The binder covered a surface of a DUF5329 family protein from Spartinivicinus that combined helices with neighbouring loops. It was a nanobody, numbered here sequentially along its chain. All structures and binding outcomes below were computed, and none was measured.

Target sequence: MDSMINRWVLLVASMFVLVSPTQASEQFANEVRYLKQQVKDTHCRFLYNGKQYQPAAMLDYIERKQTVFKDDISNAEEFIVLTASRSAKTGQPLKIQCPGKPAMKTKGWLLDKLQTYRLMSQSVAN

Starting nanobody: EVQLVESGGGVVQPGGSLRLSCVASRIISNLFLMAWYRQTPGNQRDWLATITKSGRTNYADSVKGRFTVSRDNAKNTVYLQMNSLRPEDTALYYCRDFKNDYWGQGTLVTVSS

Predicted structure:
């Protein structure tokens, strides 16, 4: 009785190892990489602490906060909220302003990029 | 529907203490990044403190050393312990859920001699 249960458990565990935790961890890493690339490549400027910042400065800010909050980030939404949504100094929303457009919250901008990435990933899997 | 409810405000003398509570609805199933703000008439809401799900905290300089944010995840509640209160701490106090962008309705704190 116990040996048949152990064989079934091993087979099921092997299948889950192939598809479950490794794929979820890789998708999270890919989503974060994509979001950072959107910040790096944008023509927009970032607004916080009463100043305007280039993409390189914003990316550095995000990476520093990712290190600080490593143990609190388990998915891309939590990454966005903790690293790119508000000023650590003032608590005010971080904003992005693209040429010819009004400023918007950086949180909303990154969530939209994340949604686009996820839709592209679904299309590739089809 | 109301998702965050602050309580514990009241009138205290300078140097006094209050403990505020913010109870989250069960619809907000797992509190993530929570914060306290305050607002005086004619001004925008000022950030005071943040607490992450792991308990990491950050404070505005104006309240560091006097205010302590804490959480009780089993009760879906965040607290603000306010010590050494000053007249300039008189304000309407709000909690905020940064993941869902919810605000509470506020609780009034008056520090007067």
């Amino acid at each position: 009785m116990d040996s048949m249960i152990n064989r079934w458990v091993l087979l099921v565990a092997s299948m889950f190892v192939l598809v479950s935790p490794t794929q979820a961890s890789e998708q999270f890493a890919n989503e974060v990489r994509y979001l950072k690339q959107q910040v790096k490549d944008t023509h927009c400027r970032f607004l916080y602490n009463g100043k305007q910042y280039q993409p390189a400065a914003m990316l550095d800010y995000i990476e520093r906060k990712q290190t600080v909050f490593k143990d609190d980030i388990s998915n891309a939404e939590e990454f966005i909220v903790l690293t790119a949504s508000r000023s650590a100094k003032t608590g005010q929303p971080l904003k992005i302003q693209c040429p010819g457009k009004p400023a918007m919250k950086t949180k909303g901008w990154l969530l939209d990029k994340l949604q686009t990435y996820r839709l592209m990933s679904q299309s590739v899997a089809n | 529907e109301v998702q965050l409810v602050e309580s514990g405000g009241g009138v205290v003398q300078p140097g006094g203490s209050l403990r505020l509570s913010c109870v989250a609805s069960r619809i907000i199933s797992n509190l993530f990044l929570m914060a306290w703000y305050r607002q005086t008439p004619g001004n925008q809401r000022d950030w005071l403190a943040t607490i992450t799900k792991s308990g990491r905290t950050n404070y505005a300089d104006s309240v560091k050393g006097r205010f302590t944010v804490s959480r009780d995840n089993a009760k879906n509640t965040v607290y603000l312990q306010m010590n050494s209160l000053r007249p300039e701490d008189t304000a309407l106090y709000y909690c905020r859920d940064f993941k869902n962008d919810y605000w509470g309705q506020g609780t009034l704190v008056t520090v007067s001699s």

The target's helices presented nonpolar V68, F69, V81 and L82 alongside charged D72, E78 and K107, while a loop supplied R86 through G91. In the starting model, the binder's CDR1 lay against V81 and L82, CDR2 around F69 and D72, and CDR3 by R86 and K107. Framework residues Y37 and W47 met the loop.

## Mutant 1: N58S

If N58S was made, binding was likely to be comparable to that of the starting design. This CDR2 position grazed the target's A88 as asparagine and R86 as serine, so little seemed to be at stake. The starting design was kept.

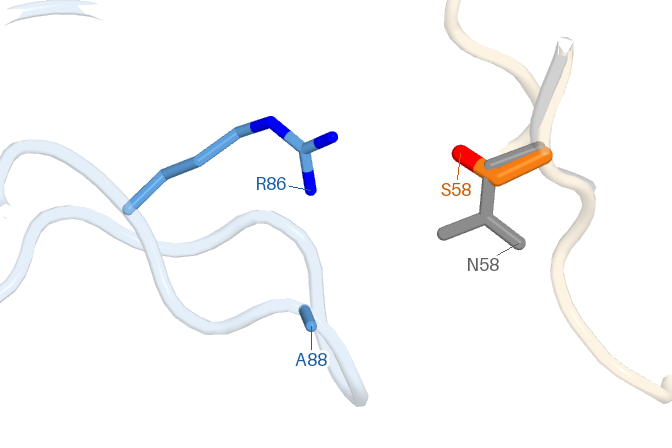
N58S near target R86 and A88, with the old side chain gray, the new one orange and target residues blue. The close-ups each come from a single predicted structure, whose polar contacts are dashed; some don't hold up in repeat predictions, and the text doesn't count them.

## Mutant 2: S54I and D101T

Scoring S54I with D101T suggested poorer binding, and the mutant could not be placed confidently. In CDR2, S54 had hydrogen-bonded to target D72 through both backbone and side chain, while D101 in CDR3 had formed a salt bridge with target K107. Losing either the hydroxyl or the charge could have been responsible.

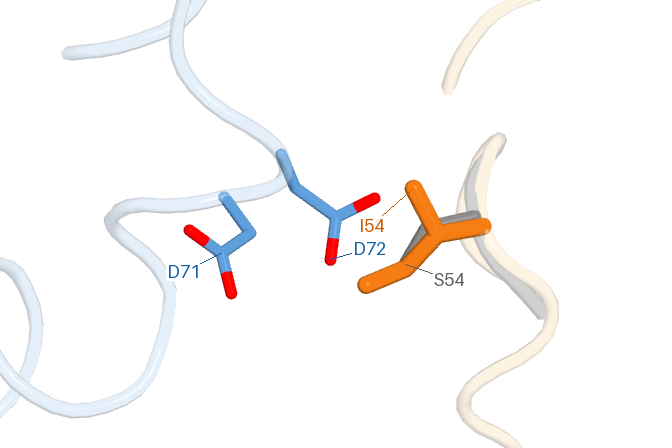
S54I with target D71 and D72.

## Mutant 3: K53H and R56N

With K53H and R56N in CDR2, predicted binding was far weaker than for the best design so far. K53 had rested against target D72 and paired with E78, while R56 had lain along V68 and F69 and hydrogen-bonded to the V68 backbone. No reliable pose emerged. Both replacements were shorter and largely uncharged, so either might have fallen short of its partners.

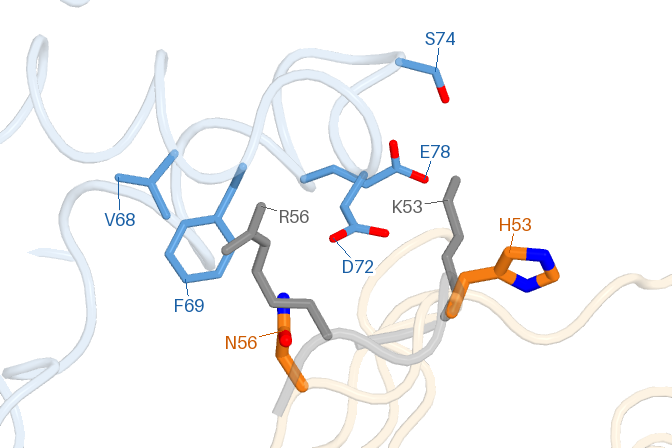
K53H and R56N with target V68, F69, D72, S74 and E78.

## Mutant 4: R56N

If R56N was made alone, binding was likely to be poorer, again with an uncertain pose. A short, polar asparagine probably could not cover target V68 and F69 as arginine's long chain had. The drop was smaller than in mutant 3, suggesting that K53H had added a cost there.

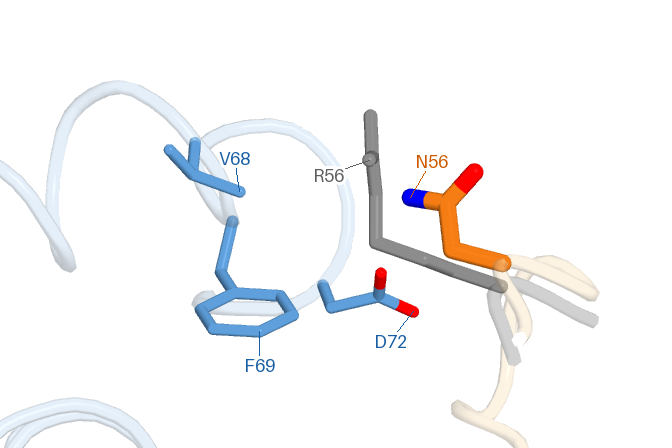
R56N with target V68, F69 and D72.

## Mutant 5: T52E

Scoring T52E suggested much poorer binding. In CDR2, T52 had fitted against target F69 and D72 and hydrogen-bonded to the latter. The mutant had no dependable pose, plausibly because glutamate brought extra length and a negative charge next to an aspartate.

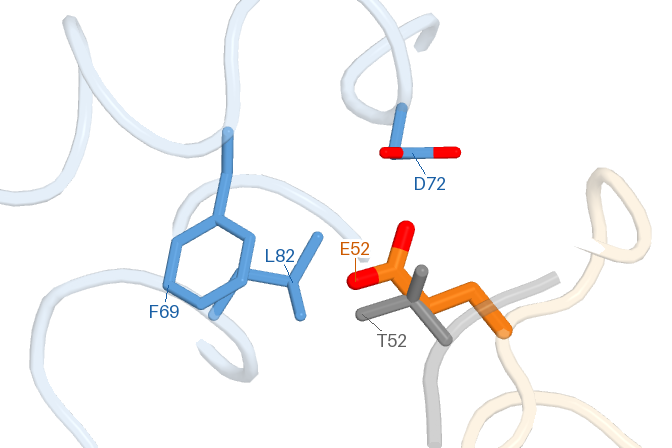
T52E with target F69, D72 and L82.

## Mutant 6: L33Y

With L33Y in place, modelled binding was far stronger, and this became the best design so far. The CDR1 residue lay against target V81 and L82 both before and after. The broader ring may have filled that nonpolar patch more completely, though the unchanged partners did not explain so large a gain.

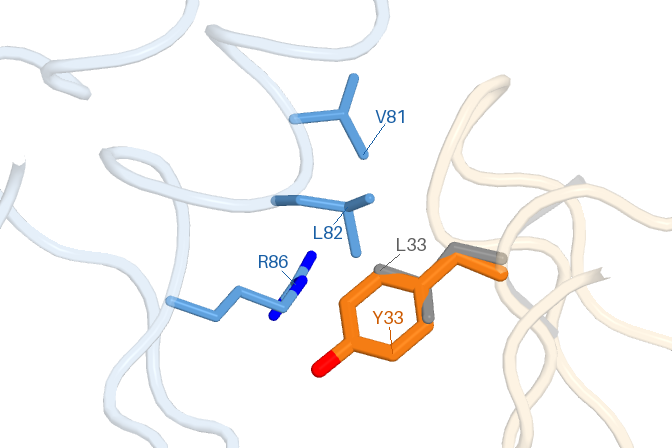
L33Y with target V81, L82 and R86.

## Mutant 7: F32I and F98H

If F32I and F98H were made, binding was likely to be comparable, and neither was kept. In CDR1, I32 retained phenylalanine's contact with target E78 but lost V81 and L82. In CDR3, H98 preserved the packing against R86 and the backbone hydrogen bond to K107. New contacts elsewhere, including binder K99 against target V81, may have offset the loss.

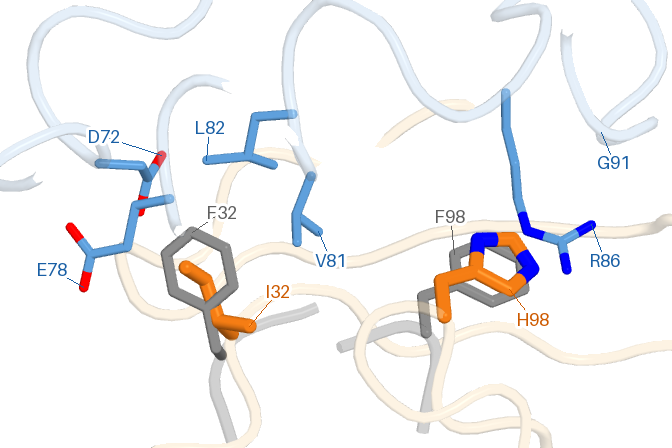
F32I and F98H with target D72, E78, V81, L82, R86 and G91.

## Mutant 8: K53S and S54N

Scoring K53S with S54N suggested much poorer binding, with no trustworthy pose. Serine could not reproduce the salt bridge from K53 to target E78, and asparagine may have been too large for the hydrogen bonds S54 had made to D72. Their separate effects were unknown.

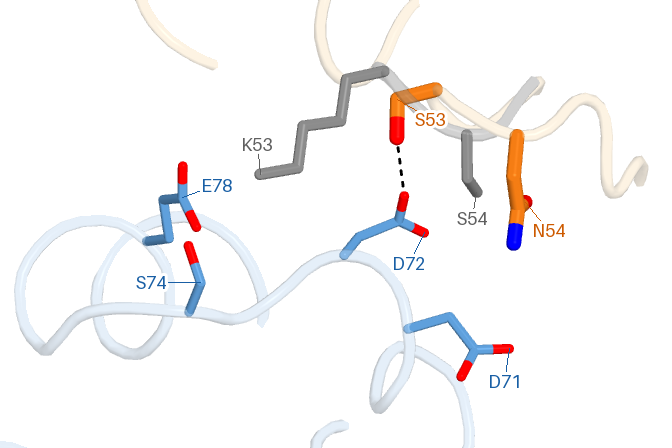
K53S and S54N with target D71, D72, S74 and E78.

## Mutant 9: K99T

With K99T in CDR3, predicted binding was weaker than for the best design so far. Both residues made the same backbone hydrogen bond to target K107, so the contacts left the decline unexplained.

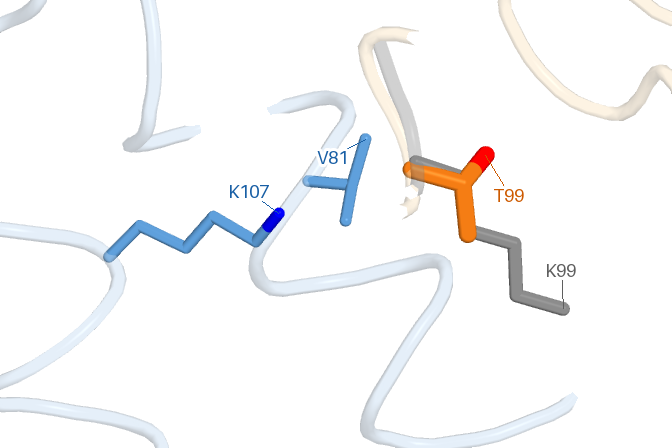
K99T with target V81 and K107.

## Mutant 10: Y33R and F98W

If Y33R and F98W were made, binding was likely to be much poorer. R33 touched target F69 and L82, giving up tyrosine's V81 contact. W98 spread over L82, R86 and A88, and its backbone bond moved from K107 to R86. The binder shifted, losing T52's contact with target F69 and S54's backbone bond to D72. Either a charge on the nonpolar patch or the larger ring could have displaced it.

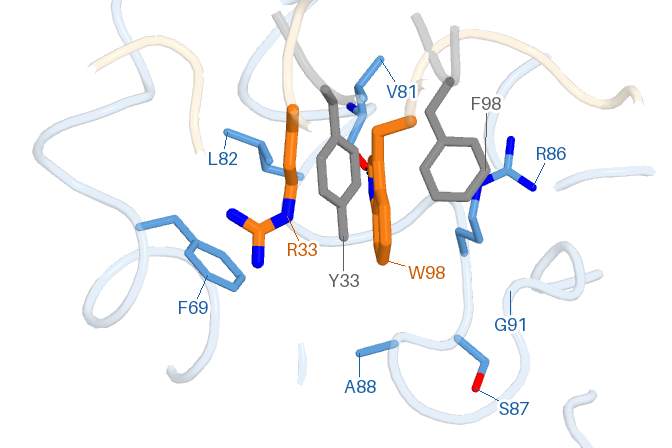
Y33R and F98W with target F69, V81, L82, R86, S87, A88 and G91.

## Mutant 11: F32L and T52L

Scoring F32L with T52L suggested poorer binding. L32 kept phenylalanine's contacts with target E78, V81 and L82. L52 still touched F69 and D72 but had no hydroxyl to bond with D72, a possible cause of the decline.

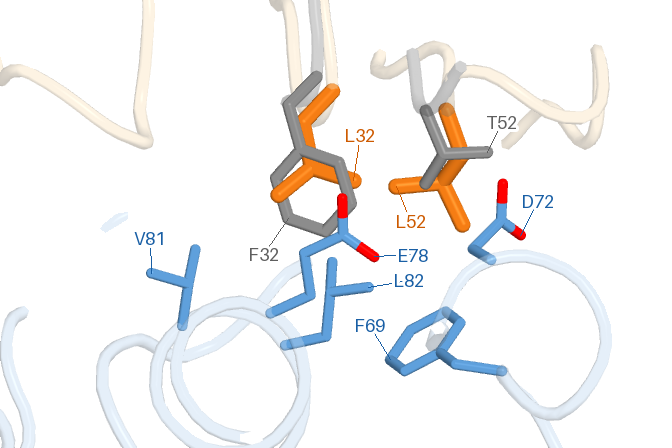
F32L and T52L with target F69, D72, E78, V81 and L82.

## Mutant 12: Y33G and N58S

With Y33G and N58S in place, computed binding was far weaker and the pose was unresolved. Glycine left no side chain to cover target V81 and L82, the likelier cause. However, N58 now hydrogen-bonded to the target's A88 backbone in the best design so far, so N58S may have mattered more than in mutant 1.

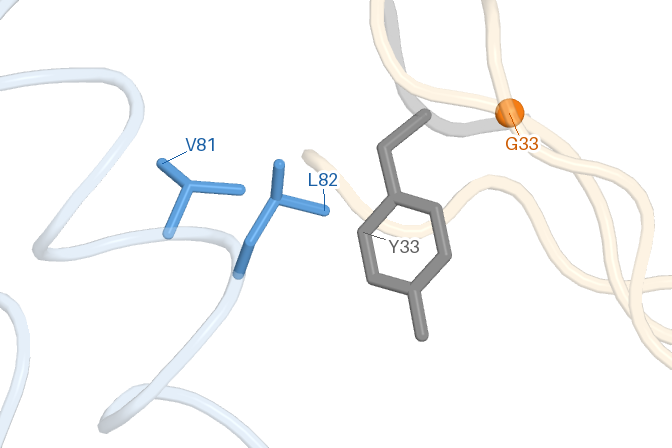
Y33G with target V81 and L82.

## Mutant 13: F32L

If F32L was made alone, binding was likely to be better, and it joined L33Y in the best design so far. Leucine kept the contacts with target E78, V81 and L82, while binder K53 gained a hydrogen bond to the D72 backbone and K99 reached V81. The smaller side chain may have let its neighbours settle closer. This result also implicated T52L in mutant 11.

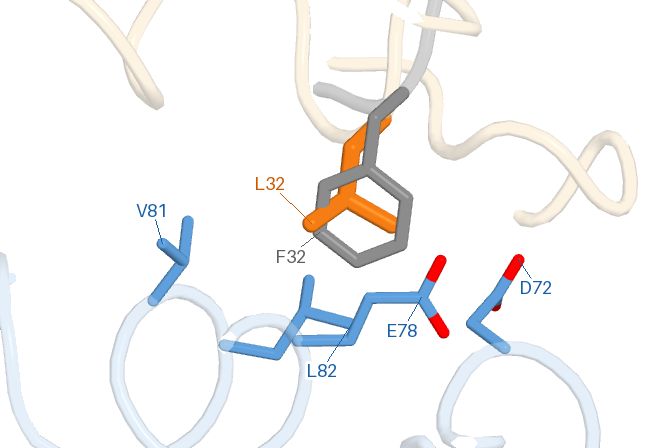
F32L with target D72, E78, V81 and L82.

## Mutant 14: R56W and K99T

Scoring R56W with K99T suggested better binding, and both were carried forward. W56 covered target V68 and F69 as arginine had and also reached A88, while T99 kept lysine's contacts with V81 and K107. Binder Y33 and Y37 gained hydrogen bonds to the backbone of A88 and T90, respectively, although T52 and K53 each lost a contact with D72. Tryptophan's broad face was a plausible source of the gain, since K99T had fared worse earlier, but R56W was never tried alone.

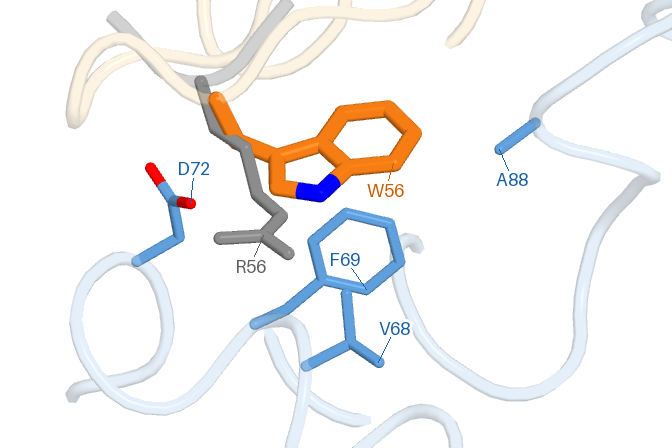
R56W with target V68, F69, D72 and A88.

## Mutant 15: F98L and T99A

With F98L and T99A in place, predicted binding was about the same, and neither was adopted. L98 only brushed target R86, A88 and G91, where phenylalanine had packed. A99 lost V81 but kept the backbone bond to K107. Binder K53 also lost its salt bridge to E78, perhaps balanced by gains such as a hydrogen bond from W47 to the A88 backbone.

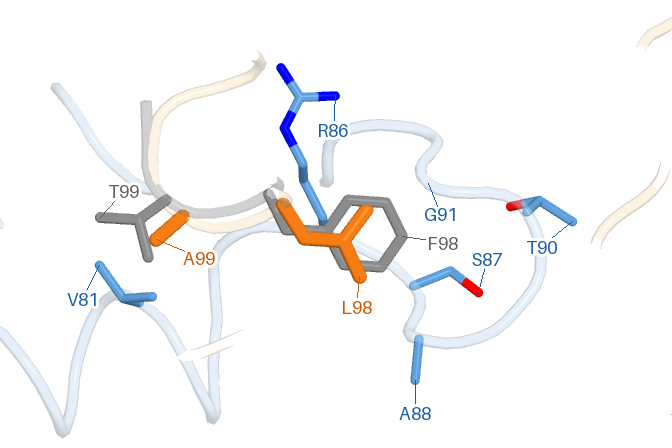
F98L and T99A with target V81, R86, S87, A88, T90 and G91.

## Mutant 16: F98M

If F98M was made, binding was likely to be comparable, and F98 stayed. Methionine kept the backbone bond to target R86 and the packing against R86 and A88, losing only G91. An aromatic ring seemed dispensable here.

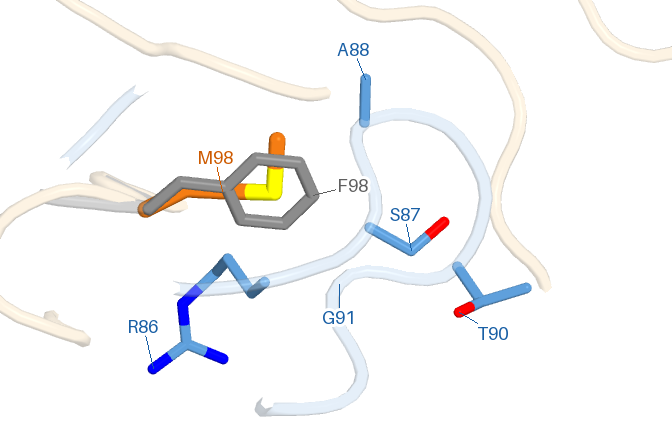
F98M with target R86, S87, A88, T90 and G91.

## Mutant 17: R96S

Scoring R96S suggested essentially unchanged binding, so R96 stayed. This CDR3 arginine had sat near the like-charged target R86, whereas serine made no lasting contact. Any relief of repulsion may have been cancelled by rearrangements: binder D101 gained a salt bridge to K107, but Y33 lost its hold on A88.

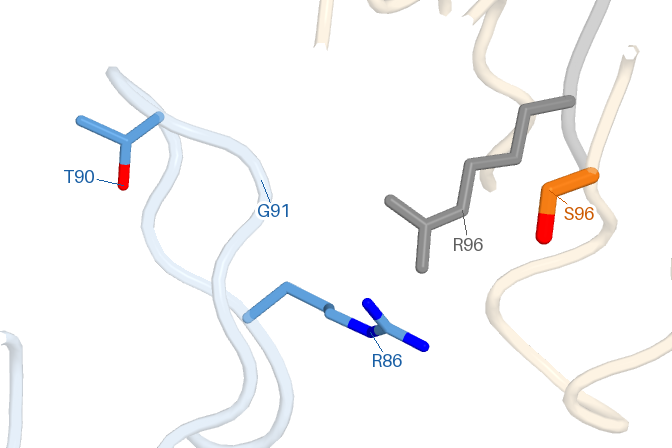
R96S with target R86, T90 and G91.

## The final design

Mutant 14 was the best overall, carrying F32L, L33Y, R56W and K99T. It had a confidently modelled interface and far better predicted binding than the starting nanobody.

Final sequence: EVQLVESGGGVVQPGGSLRLSCVASRIISNLLYMAWYRQTPGNQRDWLATITKSGWTNYADSVKGRFTVSRDNAKNTVYLQMNSLRPEDTALYYCRDFTNDYWGQGTLVTVSS

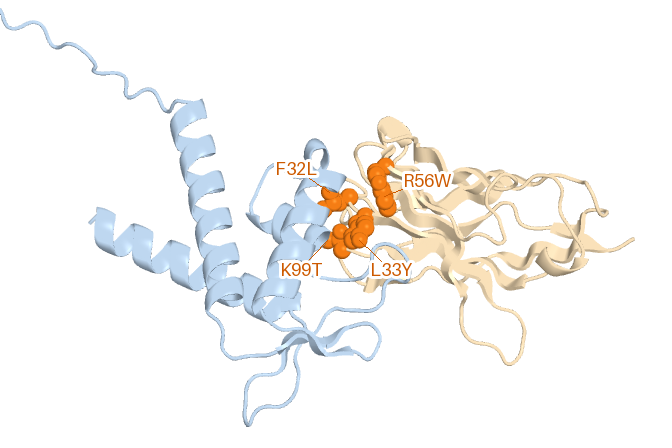
The final complex, with the target pale blue, the binder pale orange and the substituted side chains as orange spheres.

## What the target wanted

The predictions favored nonpolar coverage of two helical patches. Over target V81 and L82, they preferred leucine at binder position 32 and especially tyrosine at 33, which in the final model also hydrogen-bonded to the A88 backbone. Over target V68 and F69, they favored a large side chain at 56, with tryptophan in the best design and asparagine faring poorly.

Around the target's acidic D72 and E78, the predictions favored keeping the binder's T52, K53 and S54: two small hydroxyl side chains for D72 and a long positive one for E78. Every mutant that altered this trio fared worse, although only T52E was tried alone.

CDR3 appeared more tolerant, accepting serine at 96 and methionine at 98 without gain, while threonine at 99 had mixed results. The changes to avoid, by these predictions, were an acidic or bulky nonpolar residue at 52, a short polar one at 56 and, on evidence from paired substitutions only, glycine or arginine at 33.